Substitutions in a minibinder against a YCII-related domain-containing protein

The target was a YCII-related domain-containing protein from Gammaproteobacteria.

Target sequence: MKYMLLIYNNPEQQPAYGTPEFETMMAGFFAANEKMKSDGVLVDGESLKEPQTATSVRIKAGKTETMDGPFAETREYLGGYYVVDVPDEESAIKYAEMIPSATFGTIEVRAMMDYNPAG

Starting binder: SKKEEKKEELSEEFFEKMEILGKLMKIPFGFYEFMKKTRSEMTEKEFRSLLKVVLRILKKLEKNAKAGNGVKLSEKELKVIREIIEVIEKLLKL

Structure prediction before any mutation:
């Protein structure tokens, strides 16, 4: 079953450069990736550019509207994602816990639609 | 100033290659973009600390791949890792 791990970063909680917490964070990103690849569960992973580069688009009364920035204004911003293929949500959460953004932000675990449920 | 120009060139190369490595390894680590944008806010001591952290991580990955431990790295991934290590070592000598 595929789960998307949505990575939300909190810029106010990032460890300072030159601290042990920063080194742990850096190493943690590589370690989480290594574990998911080694376990054969990593399907995809991509980074997004910073939220200041975003454009939001909608159609209102037949007109396209665009707005600078992400649609949702929050303290935590979507920075990237993983897709993992795991047996259940409990397994997906265990991988999410390894991603440093679980400590310095939030990981949203969301099951993906399964169009081939028989296997 | 010549030393400063070379340092700037190597710094840009470091960030570019980190982005390439992240894409190759499928690490959604967009932090390399953040680090590039905030480079001017780092002290030289902080930048050198960042370089040393990345160097330790990449050397460990390379060592483990050679020993057959941990994750298998592709030829492309290993090449980029080695290139980043070389850039870091040049920067640390400056």
């Amino acid at each position: 079953m595929k789960y998307m791990l949505l990575i939300y970063n909190n810029p106010e909680q990032q460890p300072a450069y030159g601290t042990p917490e920063f080194e742990t964070m850096m190493a943690g990103f590589f370690a989480a990736n290594e574990k998911m690849k080694s376990d054969g569960v990593l399907v995809d992973g991509e980074s997004l550019k910073e939220p200041q580069t975003a454009t939001s688009v909608r159609i209102k009364a037949g007109k396209t509207e665009t707005m600078d920035g992400p649609f949702a204004e929050t303290r935590e911003y979507l920075g990237g994602y993983y897709v993992v293929d795991v047996p259940d949500e409990e397994s997906a959460i265990k991988y999410a816990e390894m991603i440093p953004s679980a400590t310095f932000g939030t990981i949203e675990v969301r099951a993906m639609m399964d169009y081939n449920p028989a296997g | 100033s010549k030393k400063e120009e070379k340092k700037e060139e190597l710094s840009e190369e470091f960030f570019e290659k980190m982005e390439i490595l992240g894409k190759l390894m499928k690490i959604p680590f967009g932090f390399y973009e953040f680090m590039k944008k905030t480079r001017s806010e780092m002290t030289e001591k902080e930048f050198r600390s960042l370089l040393k952290v990345v160097l330790r991580i990449l050397k460990k990955l390379e060592k483990n791949a050679k020993a057959g431990n941990g994750v298998k790295l592709s030829e492309k991934e290993l090449k980029v890792i080695r290139e980043i290590i070389e850039v870091i070592e040049k920067l640390l000598k400056l």

All structures and binding effects here are computed estimates that experiments would have to confirm.

Binding was evaluated for I57L/E77T, which was predicted to hurt it. Binder Ile57 had rested against Met26, Ala27 and Phe30 on a target helix, and leucine no longer reached Phe30. Threonine at 77, short and neutral, gave up a salt bridge to target Lys37. Either loss could have mattered, and the starting design remained the incumbent.

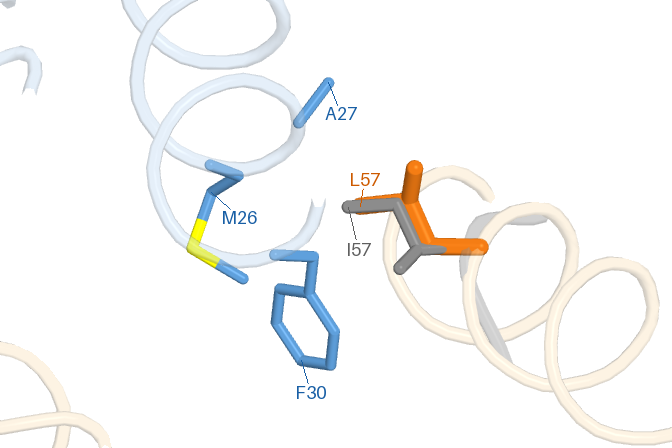
I57L beside target Met26, Ala27 and Phe30, with the old side chain gray, the new one orange and target residues blue. The close-ups each come from a single predicted structure, whose polar contacts are dashed; a bond that most other predictions lack is treated as absent in the text.

Carrying K26T/E46V, the binder was probably much weaker than the incumbent. Binder Lys26, in a loop, had lain against target Gly45 and hydrogen-bonded through its backbone to Asn33, while binder Glu46 touched target Tyr17. The mutant could not be placed reliably, so its contacts were unknown.

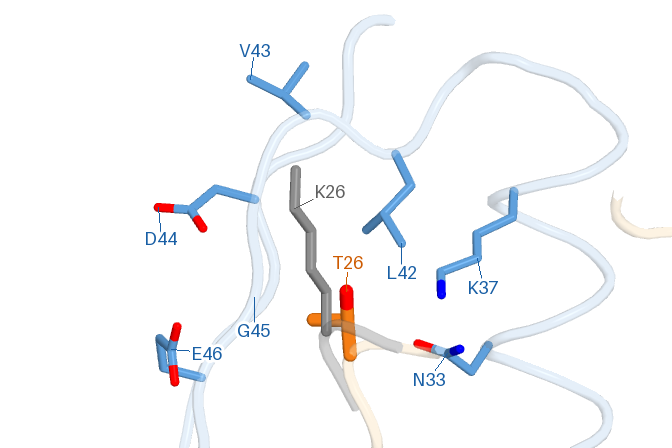
K26T with target Asn33 and Leu42 through Glu46.

Under P28I/E46R, predicted binding was far worse. Binder Pro28 had nestled among target strand residues Ile7, Gly45, Glu46, Tyr81 and Tyr82. Isoleucine removed the ring that restrains the loop backbone, and arginine reversed the charge beside target Tyr17. No dependable complex emerged to show which did the harm.

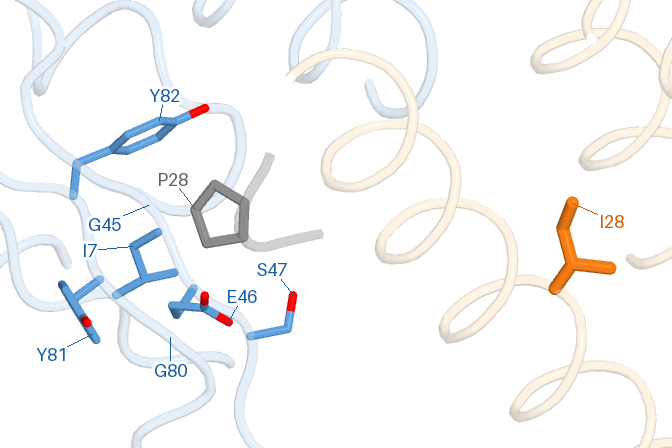
P28I laid onto the earlier pose, near target Ile7, Tyr81 and Tyr82.

Against the target, the K26Q/Y32R mutant was predicted to perform far worse than the incumbent. The binder shifted, and position 26 traded target Asn33 and Gly45 for a backbone hydrogen bond to Tyr82. Binder Pro28 slipped off target Glu46 and Tyr81, suggesting a poorly seated loop. Binder Tyr32 had only grazed target Ser47, and arginine found no lasting partner.

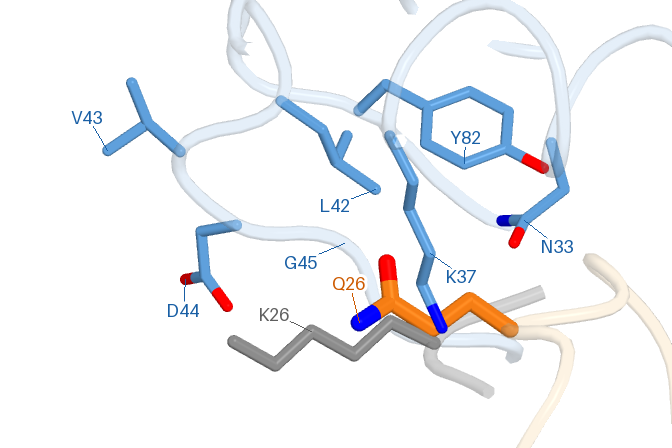
K26Q with target Asn33, Gly45 and Tyr82.

With P28D/E77Y introduced, predicted affinity fell sharply. Aspartate merely brushed target Asn9, Phe29, Ser47 and Gly79, and its charge was probably ill suited to the partly hydrophobic site that proline had filled. Tyrosine reduced the salt bridge with target Lys37 to a glancing contact, and binder Lys26 lost its bond to target Asn33.

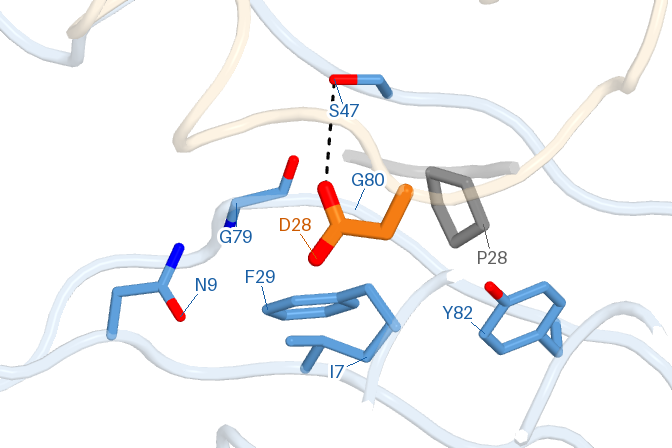
P28D among target Ile7, Asn9, Phe29, Ser47 and Gly79.

Introduced into the binder, P28T/I57M compromised the computed affinity. Threonine kept contact with target Ile7 and hydrogen-bonded to Glu46, Tyr81 and Tyr82, while methionine retained the partners of binder Ile57. The salt bridge from binder Lys37 to target Glu50 disappeared. The new hydrogen bonds may not have made up for proline's shape and rigidity.

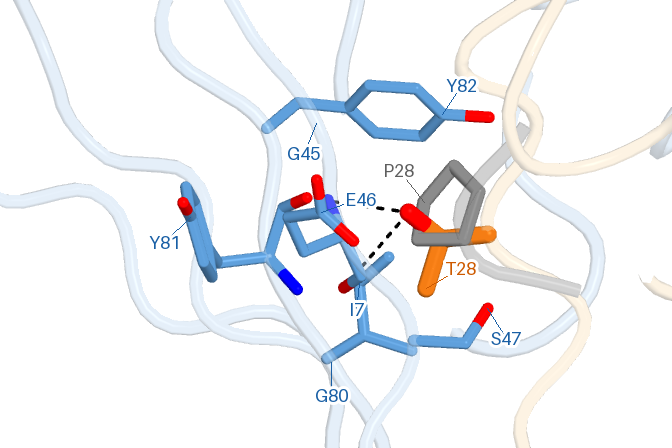
P28T with target Ile7, Glu46, Tyr81 and Tyr82.

Evaluation of P28T/S49Q indicated that it hurt predicted binding. Threonine formed the same bonds as before, and glutamine on the binder's third helix settled against target Gly18, which serine had hardly reached. A second setback with P28T cast suspicion on that substitution, though it was never tested alone.

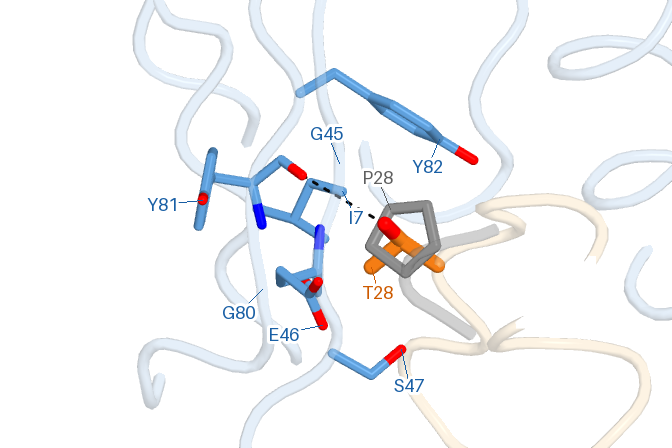
P28T near target Glu46, Ser47, Gly80 and Tyr82.

With F31L/R56N, the binder was probably weaker than the incumbent. The ring of binder Phe31 had lain against target Phe22, Met25 and Met26, whereas the smaller leucine only skimmed Ser47. Asparagine lost the salt bridge that binder Arg56 had made to target Glu23. Hydrophobic packing and charge pairing thus went together, and either could explain the decline.

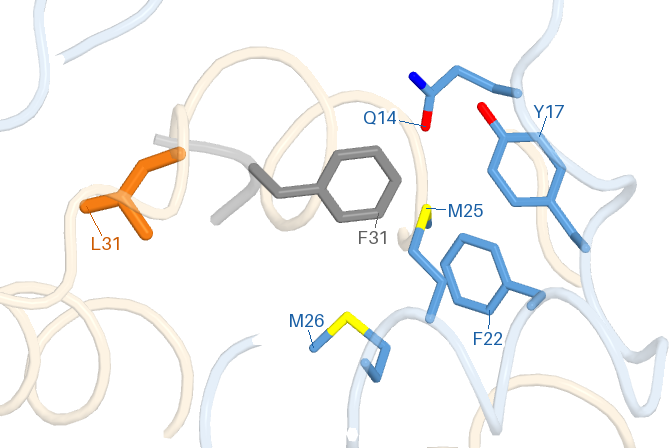
F31L with target Phe22, Met25 and Met26.

Under K26V/F34S, modelled binding was much worse. Valine kept the backbone bond to target Asn33 and touched Asp44, Gly45 and Tyr82, but binder Pro28 left target Tyr81. Serine removed an aromatic ring that had been only loosely in touch with target Tyr17 and Glu50. These modest contact changes did not explain so large a drop.

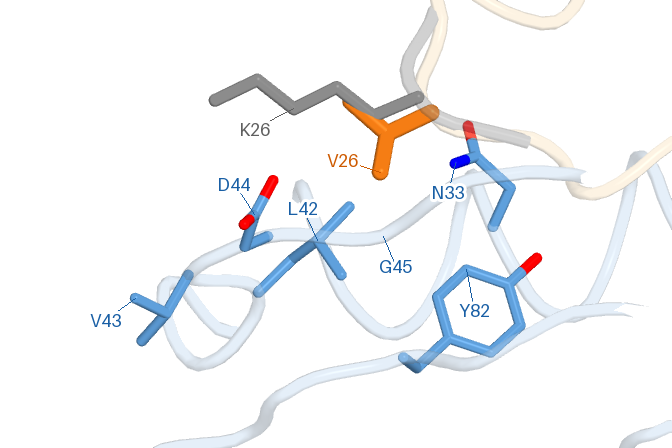
K26V with target Asn33, Asp44, Gly45 and Tyr82.

The M35L/I57V mutant fared worse than the incumbent in the prediction. Leucine preserved the contact of binder Met35 with target Tyr17. Valine, a carbon smaller than isoleucine, held target Ala27 and Phe30 but lost Met26, perhaps leaving that patch underfilled. The backbone bond from binder Lys26 to target Asn33 also went.

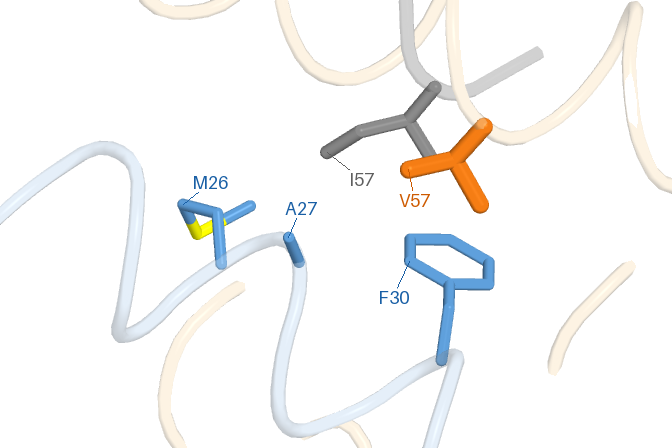
I57V against target Met26, Ala27 and Phe30.

With F29Y/E46Y in place, expected affinity dropped steeply. Binder Phe29 had touched the target's own Phe29 and bonded through its backbone to Ser47. Tyrosine added a hydroxyl there, and another tyrosine replaced the acid beside target Tyr17. The binding arrangement was too uncertain to interpret, as with both earlier replacements of binder Glu46.

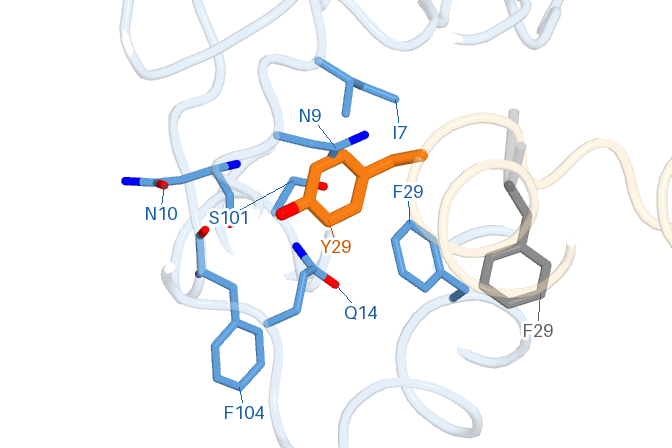
F29Y laid onto the earlier pose, near target Ile7, Asn9, Phe29 and Phe104.

K26R/P28N gave a severely compromised predicted affinity. Arginine kept the contacts of lysine and added a salt bridge to target Asp44. Asparagine hydrogen-bonded to target Glu46 and Tyr82 but lacked proline's packing against Gly45, Glu46 and Tyr81, and binder Phe31 came away from target Phe22. Added polar bonds again seemed a poor exchange for a close fit.

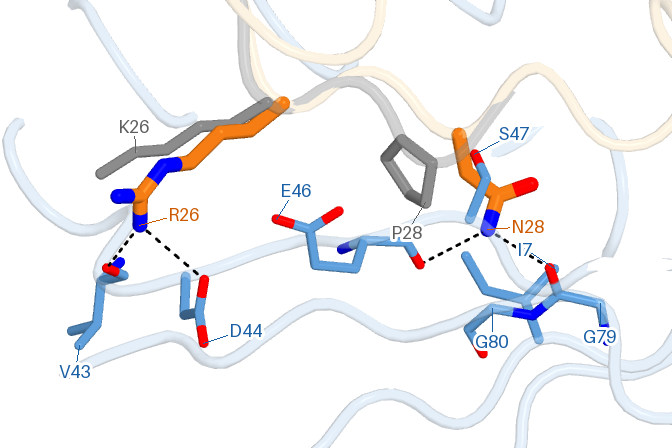
P28N and K26R with target Ile7, Asp44 and Glu46.

Binding was next computed for P28V/L50Y, which hurt it badly. Valine put a branched side chain in proline's place on the target strands, and tyrosine enlarged binder Leu50, which had met target Phe22. Crowding at either site was conceivable, but there was no trustworthy model of the complex to check.

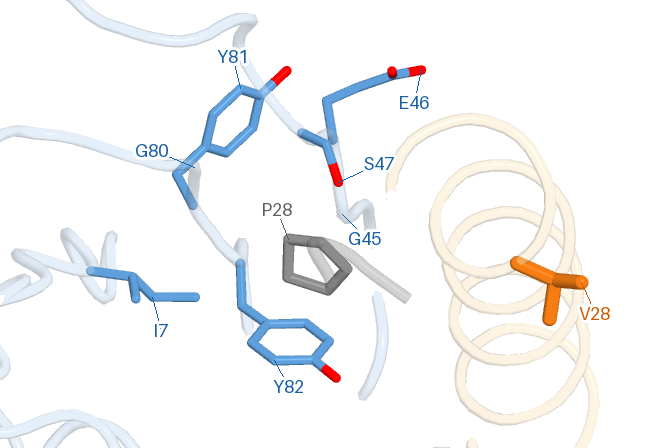
P28V laid onto the earlier pose, near target Ile7, Tyr81 and Tyr82.

Carrying P28L/F29M, the binder was likely far weaker than the incumbent. Two neighboring rings in the binder loop, which had met the target strands and target Phe29, became flexible chains, and the binding position was left unresolved. Hydrophobic character alone was apparently not enough for this loop.

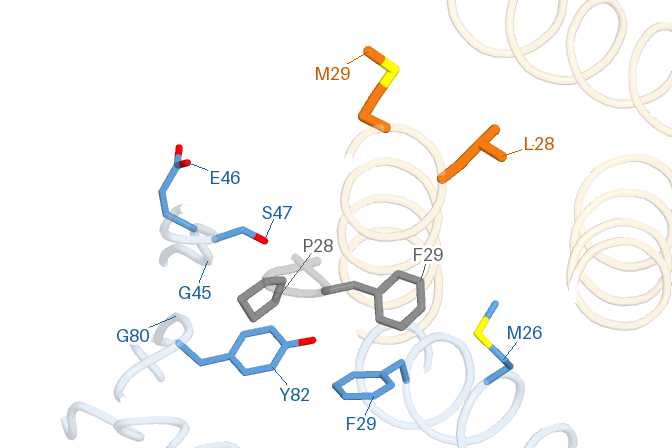
P28L and F29M laid onto the earlier pose, near target Phe29, Ser47 and Tyr82.

Under K37R/K52E, predicted binding was essentially unaffected. Arginine on the binder's second helix kept the positive charge and the salt bridge to target Glu50, while position 52 had no stable contact as either lysine or glutamate. The starting design stayed the incumbent.

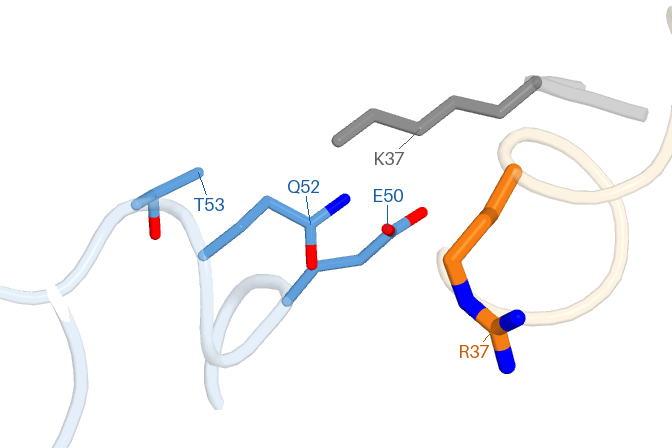
K37R with target Glu50, Gln52 and Thr53.

Against the target, I27K/I57M was computed to perform far below the incumbent. Binder Ile27 had packed against target Phe30 and Asn33, and the mutant had no credible bound structure. I57M had retained its contacts in an earlier mutant, so a charge beside target Phe30 was the likelier, though unproven, culprit.

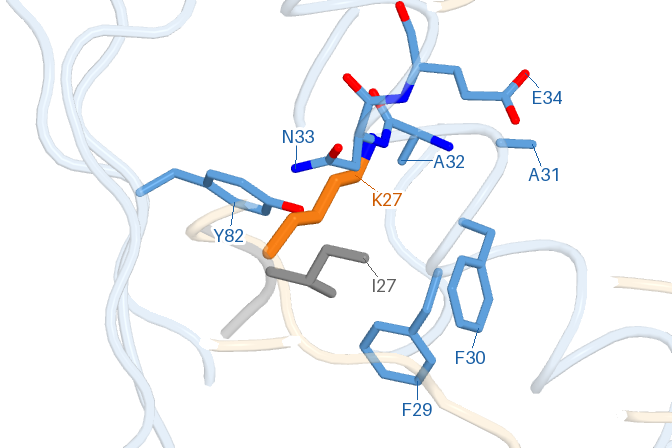
I27K laid onto the earlier pose, near target Phe29, Phe30 and Asn33.

With M35F/K37E introduced, predicted affinity rose, and this mutant became the incumbent. The substituted positions did not explain the gain: phenylalanine lost methionine's contact with target Tyr17, and glutamate replaced a salt bridge with a like charge near target Glu50. Elsewhere, binder Glu33 paired with target Lys49, binder Phe34 reached target Phe22, and binder Phe31 moved from target Phe22 and Met25 to Phe30. This rearrangement may have outweighed the losses.

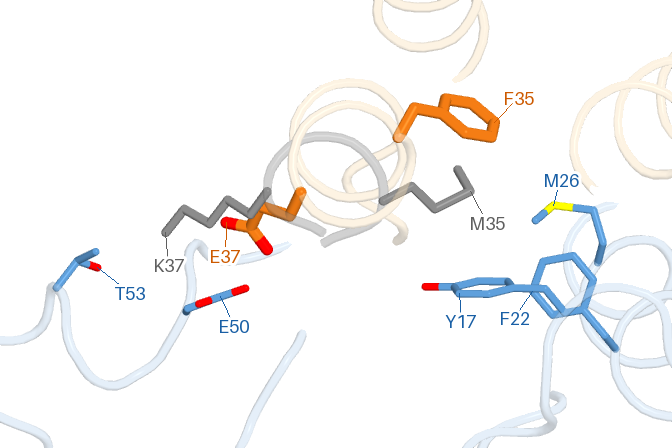
K37E and M35F with target Tyr17, Phe22 and Glu50.

Introduced into that new incumbent, I27M/V53A improved the predicted affinity and was also kept. Methionine retained target Phe30 and Asn33 and extended to Phe29, as a longer, flexible hydrophobic chain can. Alanine still touched target Glu23, as valine had. Binder Met25 gained target Phe30, binder Pro28 gained target Gly80, and the backbone of binder Gly70 bonded to target Ser38, although a few other contacts lapsed. Closer seating was a plausible cause, but neither substitution could be credited alone.

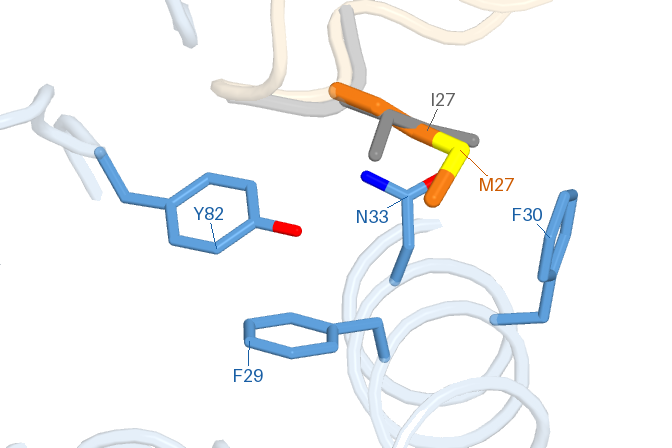
I27M with target Phe29, Phe30, Asn33 and Tyr82.

Binding was evaluated for P28S/I57M on this background, and the pair was predicted to hurt it. Serine hydrogen-bonded to target Tyr82 but lost Ile7, Glu46 and Gly80, probably filling the site less well than proline. Methionine again kept the partners of binder Ile57, while the recently gained contacts of binder Met25 and Gly70 vanished.

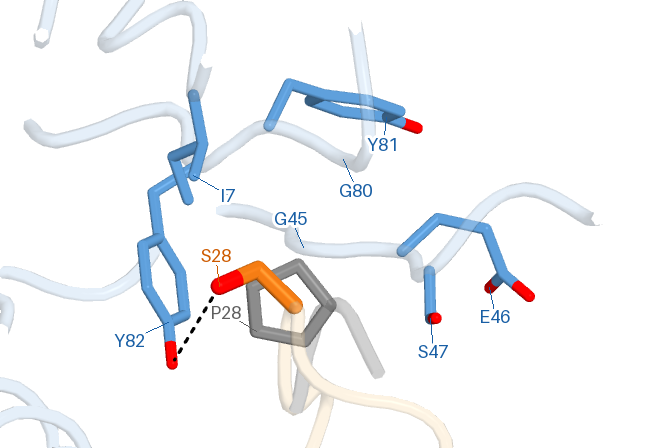
P28S with target Ile7, Glu46, Gly80, Tyr81 and Tyr82.

The best design overall carried I27M/M35F/K37E/V53A. Its modelled interface was confident, and its predicted binding was far better than that of the starting design.

Final binder: SKKEEKKEELSEEFFEKMEILGKLMKMPFGFYEFFKETRSEMTEKEFRSLLKAVLRILKKLEKNAKAGNGVKLSEKELKVIREIIEVIEKLLKL

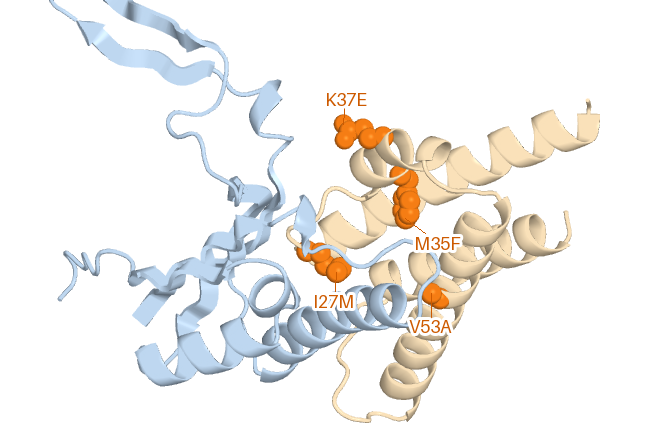
The final complex, with the target pale blue, the binder pale orange and side chains that differ from the start as orange spheres.

For this target, the predictions favor a closely fitted binder loop, with proline at 28 against target Ile7, Glu46, Gly80, Tyr81 and Tyr82, and backbone hydrogen bonds from binder Met25 and Gly30 to target Asn33 and Ser47. Every mutant replacing Pro28 lost ground, whether the newcomer was polar, charged or hydrophobic. So did those replacing binder Lys26, Phe29 or Glu46, although substitutions always came in pairs and individual blame remains an inference.

Around the loop, the predictions favor hydrophobic side chains against target Phe22, Met26, Phe29 and Phe30: methionine at binder position 27, phenylalanine at 31 and 34, leucine at 50 and isoleucine at 57, with alanine sufficient at 53. At the edges, they favor keeping binder Glu33, Arg56 and Glu77 opposite target Lys49, Glu23 and Lys37, whereas the salt bridge to target Glu50 appeared dispensable. The changes to avoid are a charge at binder position 27 or 28, smaller side chains at 31 or 57, and trading the loop's snug packing for extra polar bonds.